Designing a minibinder against a PTS sugar transporter subunit IIA

How does a small helical protein grip a surface that is both oily and charged? This site on PTS sugar transporter subunit IIA, from a Verrucomicrobiota bacterium, mixes leucines and a methionine, which favor burial, with arginines, which need water or a polar partner. The binder meets it with two helices and has 63 residues. All structures and binding outcomes here come from computed models of the interface, and none is measured.

Target sequence: MNRIREILLPEHILLDLKATSREEAVAAVADSLHGDPRIIDWPRFLNSLNECEHSGKINLALGLTLSHNRTRCVNSMVMAFGRMAEPIPCDPSAIRFIVIIGIPETMDADYLRLVGGLMRVFRDHELRQRLEKGEAPRDILDAFEQGEKKLGS

Starting binder: NLSIEEMGMDELIKLWDETDKEYAEAKSKKTRREILKRLWKIHDEIIKKTAEELREEEKRLKR

Structure prediction before any mutation:
Amino acid sequence: MNRIREILLPEHILLDLKATSREEAVAAVADSLHGDPRIIDWPRFLNSLNECEHSGKINLALGLTLSHNRTRCVNSMVMAFGRMAEPIPCDPSAIRFIVIIGIPETMDADYLRLVGGLMRVFRDHELRQRLEKGEAPRDILDAFEQGEKKLGS
Amino acid sequence: NLSIEEMGMDELIKLWDETDKEYAEAKSKKTRREILKRLWKIHDEIIKKTAEELREEEKRLKR
Repeated sequence: MNRIREILLPEHILLDLKATSREEAVAAVADSLHGDPRIIDWPRFLNSLNECEHSGKINLALGLTLSHNRTRCVNSMVMAFGRMAEPIPCDPSAIRFIVIIGIPETMDADYLRLVGGLMRVFRDHELRQRLEKGEAPRDILDAFEQGEKKLGS
Repeated sequence: NLSIEEMGMDELIKLWDETDKEYAEAKSKKTRREILKRLWKIHDEIIKKTAEELREEEKRLKR
């Protein structure tokens, strides 16, 4: 079982991120993973994030963009989280949060459980407010952990 | 009786949880792969309905 706290490290949580486009923001959040030993081929990992056919993007209202990257370039799941200092204007809704998940090709079920937990956190108004207002990476991790405990994961 | 596209969010989440239990208990690789396909389908519908739900909430807040 993979808990968000085991996958999302404090150094991969960017608060008050500045960017002017979704692509710039995704790149900045992804770059926090540069050098993580769970990524065994950084250039290929980064390239696959940019290819929609091999990775998925989920643009939810209330400012969440989730990018997932199913790839051979990681040996375990990795995750990065970014919160924008100012929402980026974008259709259909401005971008406030970016989540990037790198997934080994053998861990689909673990990924689905992780994303299910993330969606339930973002649907929960109180937990979403904690993500909005958190001042340090630990505040973000605590909000996700609280949401996971409610889901029994 | 209902297709996954016709289910409400609560029903989809329950179906996902039940299907995930089947996945965890399955012993053969073939059975696990078949159940995983079902998990992905249910997951995709949950994501779609979540996006619709949050979009409607966002519209109400703008008014």

Each round makes substitutions in the working design, the best-ranked binder so far, and is judged against it.

Round 1. What does E57V do, late in the binder's second helix?

Result: Predicted binding is weaker. Glu57 forms a salt bridge with target Arg128, which neutral valine cannot do. The variant has no reliable pose, so the lost charge pairing is only a likely cause.

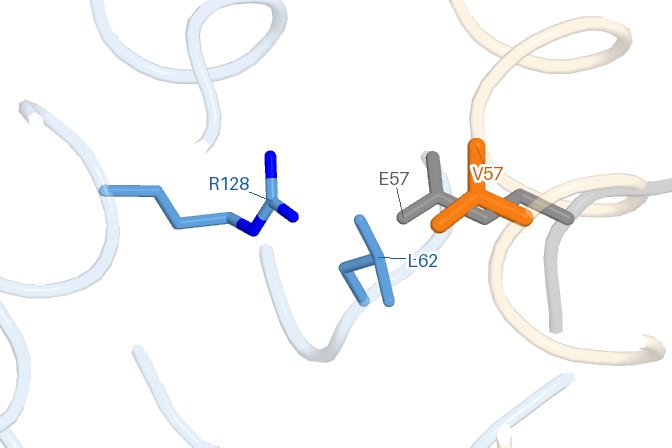
E57V is shown near target Leu62 and Arg128, with the old side chain gray, the new one orange and target residues blue. These views use one predicted model apiece and draw its polar contacts as dashes; the text goes by what most predictions agree on, which may be fewer bonds.

Round 2. How does L39K, in the second helix, compare?

Result: The variant ranks far worse. Leu39 only grazes target Leu112, and the lysine version cannot be placed with confidence. A charge may be unwelcome beside this oily patch, or the leucine may support the binder's own fold.

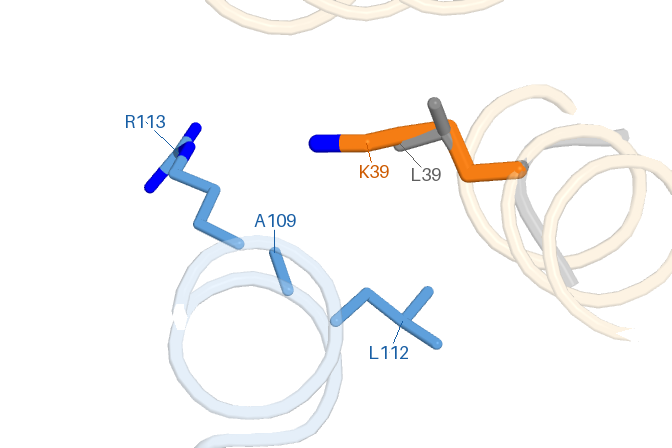
L39K, laid onto the earlier design's pose, is shown with target Ala109, Leu112 and Arg113.

Round 3. What follows from E22L in the first helix, with T50V and E58K in the second?

Result: Predicted affinity is much lower, and the pose is uncertain. Beforehand, Glu22 has no lasting target contact, Thr50 rests against target Arg123, and Glu58 brushes target Ala61, Leu62 and Ser93. Reversing a charge at the interface could be costly, but no substitution can be singled out.

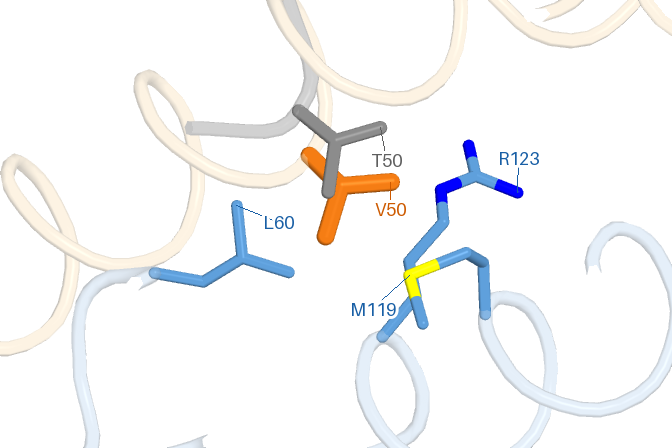
T50V is shown with target Leu60, Met119 and Arg123.

Round 4. How does the second helix respond to E53W?

Result: The modelled interface deteriorates. Glu53 pairs with target Arg123, and tryptophan replaces that negative charge with a bulky ring. No dependable pose emerges, but the loss suggests that the ring is a poor substitute for the salt bridge.

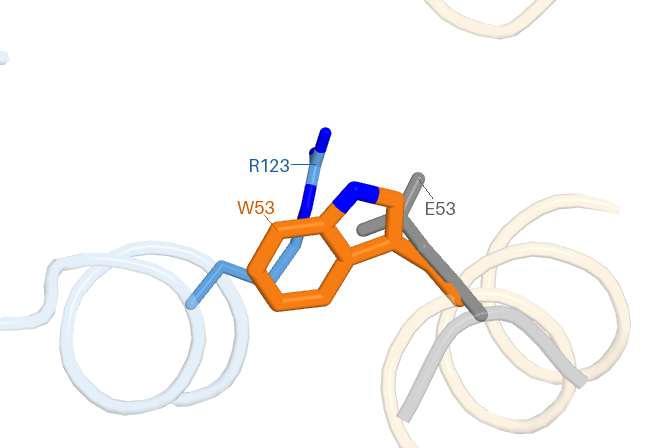
E53W is shown beside target Arg123.

Round 5. What about D20N in the first helix?

Result: This version ranks worse, and its placement is unsure. Asp20 makes a salt bridge with target Arg113. Asparagine is nearly the same shape but neutral, which points to the charge as the useful feature.

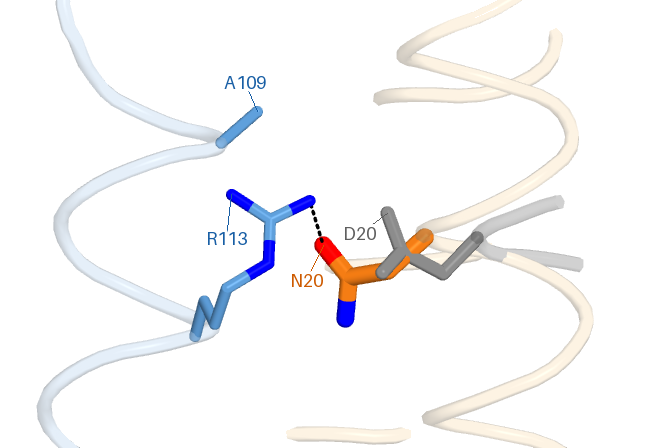
D20N is shown with target Ala109 and Arg113.

Round 6. How do D20E, A51Y and L54I fare together?

Result: Predicted binding is far weaker, with no trustworthy pose. Glutamate keeps the charge that Asp20 offers target Arg113 but lengthens its reach. In the second helix, Ala51 skims target Leu60 and Ala61, while Leu54 lies against target Ala61 and Leu62. A large tyrosine or a differently branched isoleucine might crowd that strand, though their effects cannot be separated.

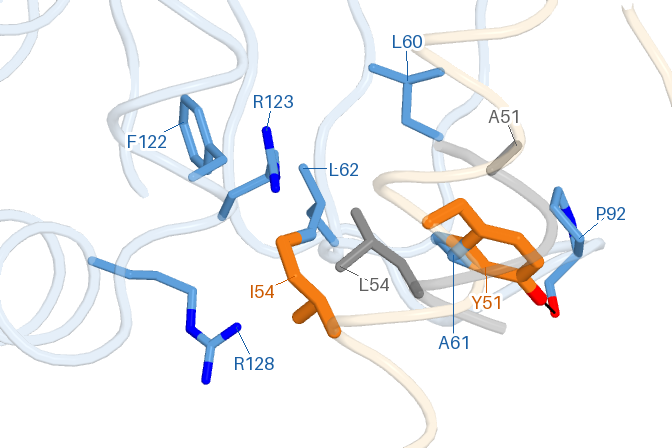
L54I and A51Y are shown with target Leu60, Ala61, Leu62, Pro92, Phe122, Arg123 and Arg128.

Round 7. What comes of I13F in the first helix, with W40R and A51G in the second?

Result: Predicted affinity is much higher, and all three substitutions enter the working design. Ile13 only brushes target Arg120 and Arg123, whereas Phe13 packs against Arg120. Trp40 hydrogen-bonds to target Asp108 and presses on it, Tyr111 and Leu112, while Arg40 just grazes Asp108 and Leu112. Gly51, like the alanine before it, lightly touches target Leu60.

Elsewhere, binder Ile46 gains packing with target Met119, Leu54 with target Leu60, and Glu57 with target Leu62. The second helix may be settling more closely, but the credit belongs to the combination.

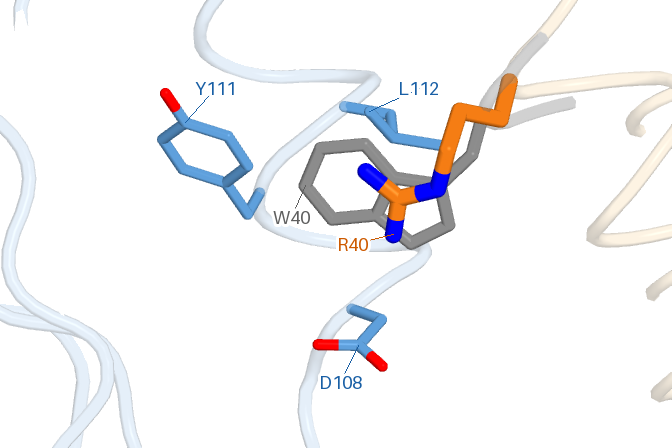
W40R is shown with target Asp108, Tyr111 and Leu112.

Round 8. What happens with I47S, E53R and L54R, all in the second helix?

Result: The design ranks far worse and adopts a different pose. Ile47 gives up target Ile58 and Met119, and Ser47 hydrogen-bonds to the backbone of target Lys57. Arg53 lies against target Pro92, with the salt bridge to Arg123 gone. Leu54 covers target Leu60, Ala61 and Leu62, but Arg54 ends up near the like charge of target Arg22. Losing oily packing while adding positive charge probably unseats the helix.

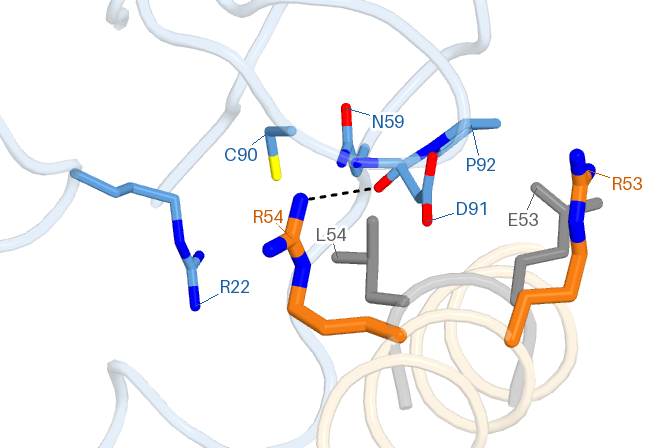
L54R and E53R are shown with target Arg22, Asn59, Cys90, Asp91 and Pro92, the old binder laid onto the new pose.

Round 9. Where do L36P, R55M and E58A leave the second helix?

Result: The modelled interface deteriorates sharply, leaving no credible pose. In the working design, Leu36 rests on target Asp108 and Ala109, and Arg55 on target Ala61. Glu58 packs against target Ala61 and Leu62 and hydrogen-bonds to target Ser93 and the Leu62 backbone. Alanine cannot make those bonds and proline tends to break helices, so several causes are plausible.

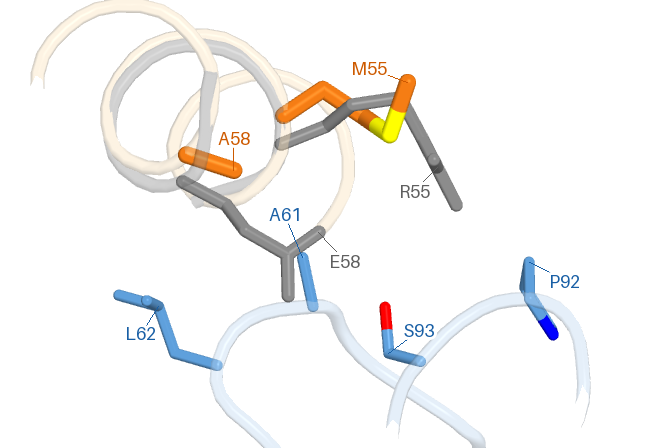
E58A and R55M, laid onto the earlier design's pose, are shown with target Ala61, Leu62, Pro92 and Ser93.

Round 10. What is the effect of M9W and D20E in the first helix, plus E57T in the second?

Result: Predicted binding is much weaker, and the binder shifts position. Met9 packs on target Arg123, but Trp9 only skims target Asn59 and Leu60. The acid at position 20 switches from target Arg113 to Arg120. Thr57 grazes target Cys90 and Asp91, losing the glutamate's hold on Leu62 and Arg128. A salt bridge in a new place evidently need not make up for the old arrangement.

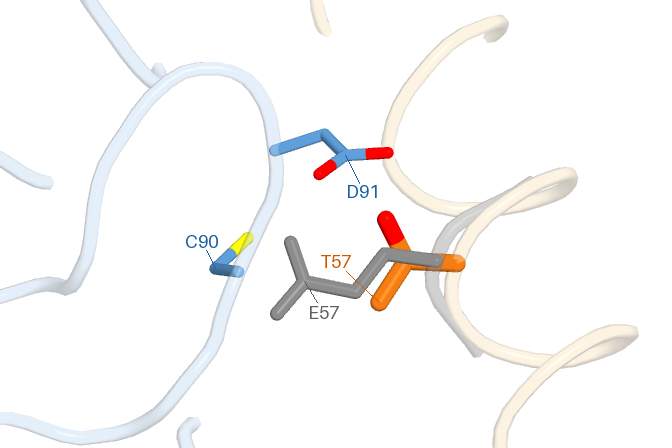
E57T is shown with target Cys90 and Asp91, the old binder laid onto the new pose.

Round 11. How does M9Y behave on its own?

Result: It ranks far worse. Tyrosine packs against target Arg123 just as methionine does, and binder Ile47 even gains contact with target Val115, so the contacts do not explain the drop. Both aromatic residues tried here appear in poorer designs, hinting that a slim, flexible chain fits better.

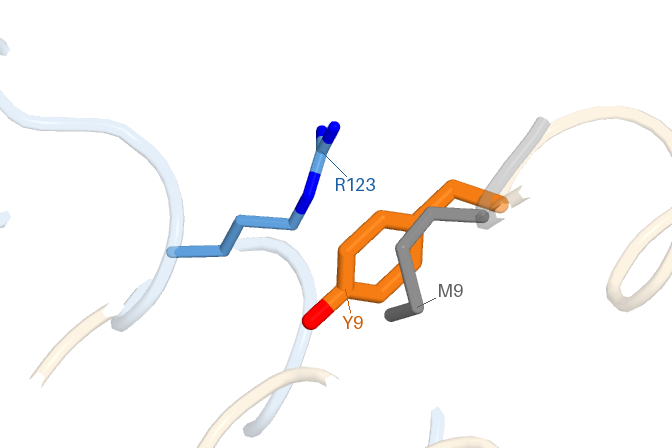
M9Y is shown beside target Arg123.

Round 12. What does K29G do, early in the second helix?

Result: Predicted affinity is essentially unchanged, and the working design keeps its lysine. Neither residue holds a steady contact with the target, which probably explains the indifference.

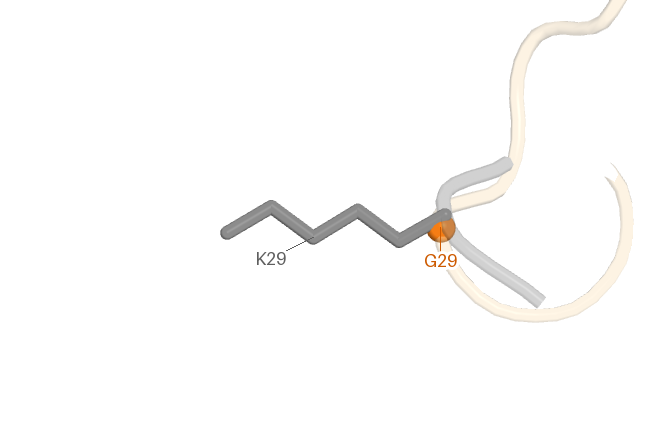
K29G is shown with no target residue near enough to draw.

Round 13. And D17P, in the first helix?

Result: Predicted binding weakens greatly. Asp17 forms a salt bridge with target Arg120, whereas proline makes no stable target contact and may distort the helix. Binder Phe13 picks up target Leu151, and Ile47 picks up target Val115, but the extra packing apparently cannot compensate.

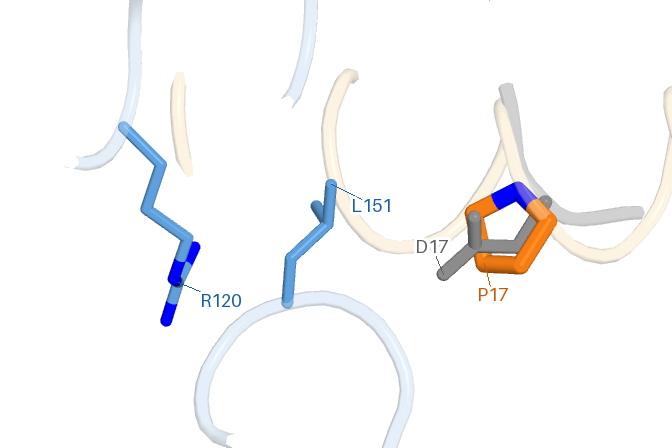
D17P is shown with target Arg120 and Leu151.

Round 14. What difference does F13L make?

Result: Predicted affinity is lower. Leucine still packs against target Arg120, but binder Ile46 loses target Met119, and Glu58 loses its hydrogen bond to the target Leu62 backbone. The flat ring may help seat the whole binder. This supports a role for Phe13 in round 7, without showing what the other two substitutions contribute.

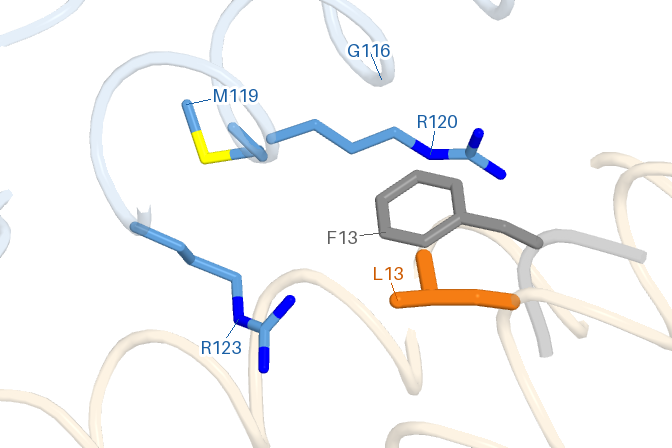
F13L is shown with target Gly116, Met119, Arg120 and Arg123.

Round 15. How does I47V play out in the second helix?

Result: The modelled interface improves, and Val47 joins the working design. Both side chains pack against target Ile58 and Met119, so the contacts offer no clear reason. Valine stays hydrophobic while being one carbon smaller, which may ease the fit.

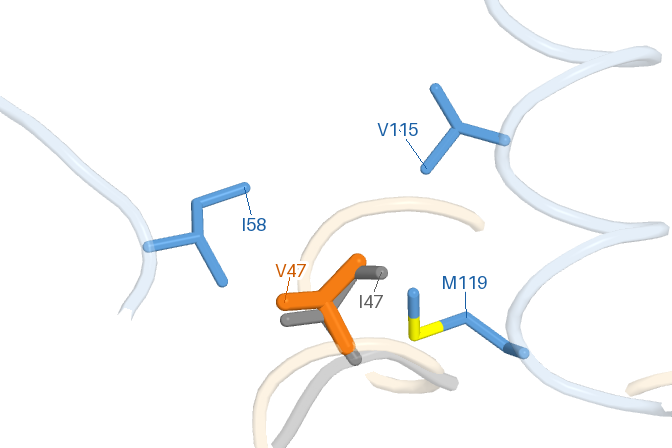
I47V is shown with target Ile58, Val115 and Met119.

Round 16. What changes with W16F in the first helix?

Result: Predicted binding is stronger, and Phe16 is carried forward. It keeps tryptophan's packing against target Leu112 and Arg113, while binder Phe13 gains contact with target Gly116. The smaller ring may let this helix lie closer to the target.

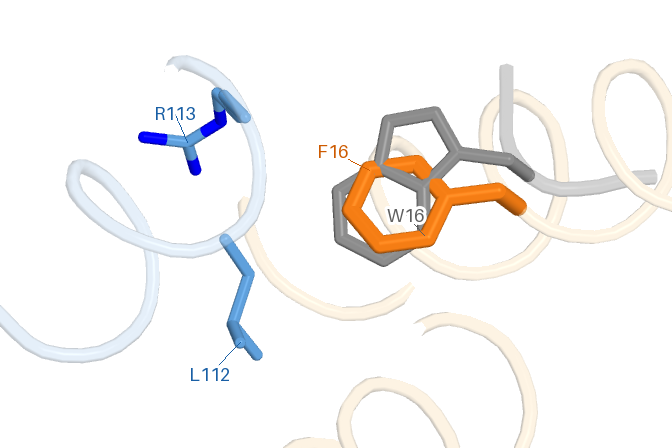
W16F is shown with target Leu112 and Arg113.

The best design overall carries I13F, W16F, W40R, I47V and A51G. It ranks far better than the starting binder, and its interface is predicted with confidence.

Final binder: NLSIEEMGMDELFKLFDETDKEYAEAKSKKTRREILKRLRKIHDEIVKKTGEELREEEKRLKR

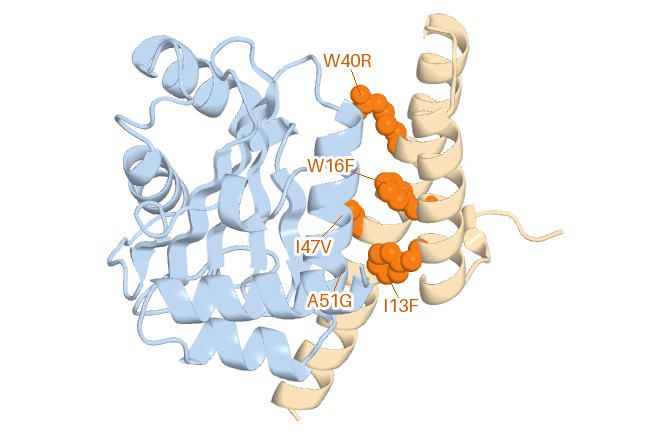
The final complex is shown with the target pale blue, the binder pale orange and side chains that differ from the start as orange spheres.

So what does this target want? The predictions favor acidic binder residues facing its arginines: Asp17 for Arg120, Asp20 for Arg113, Glu53 for Arg123 and Glu57 for Arg128. Replacing any one of these with a neutral residue lowers predicted affinity. Binder Glu58 adds hydrogen bonds at target Leu62 and Ser93, although it is never tested alone.

Among these charges, the models prefer hydrophobic side chains of carefully matched size. On the binder, that means flexible methionine at 9, phenylalanine at 13 over target Gly116 and Arg120, phenylalanine at 16 over target Leu112, and valine at 47 against target Ile58 and Met119. Binder Leu54 covers target Leu60 to Leu62, and Leu39 appears worth keeping despite its light contact. Arg40 and Gly51 are supported only as part of a combination.

The predictions argue against proline within the contacting helices, large rings at binder positions 9 and 53, lysine at 39, and the combination of polar or positive residues at 47, 53 and 54.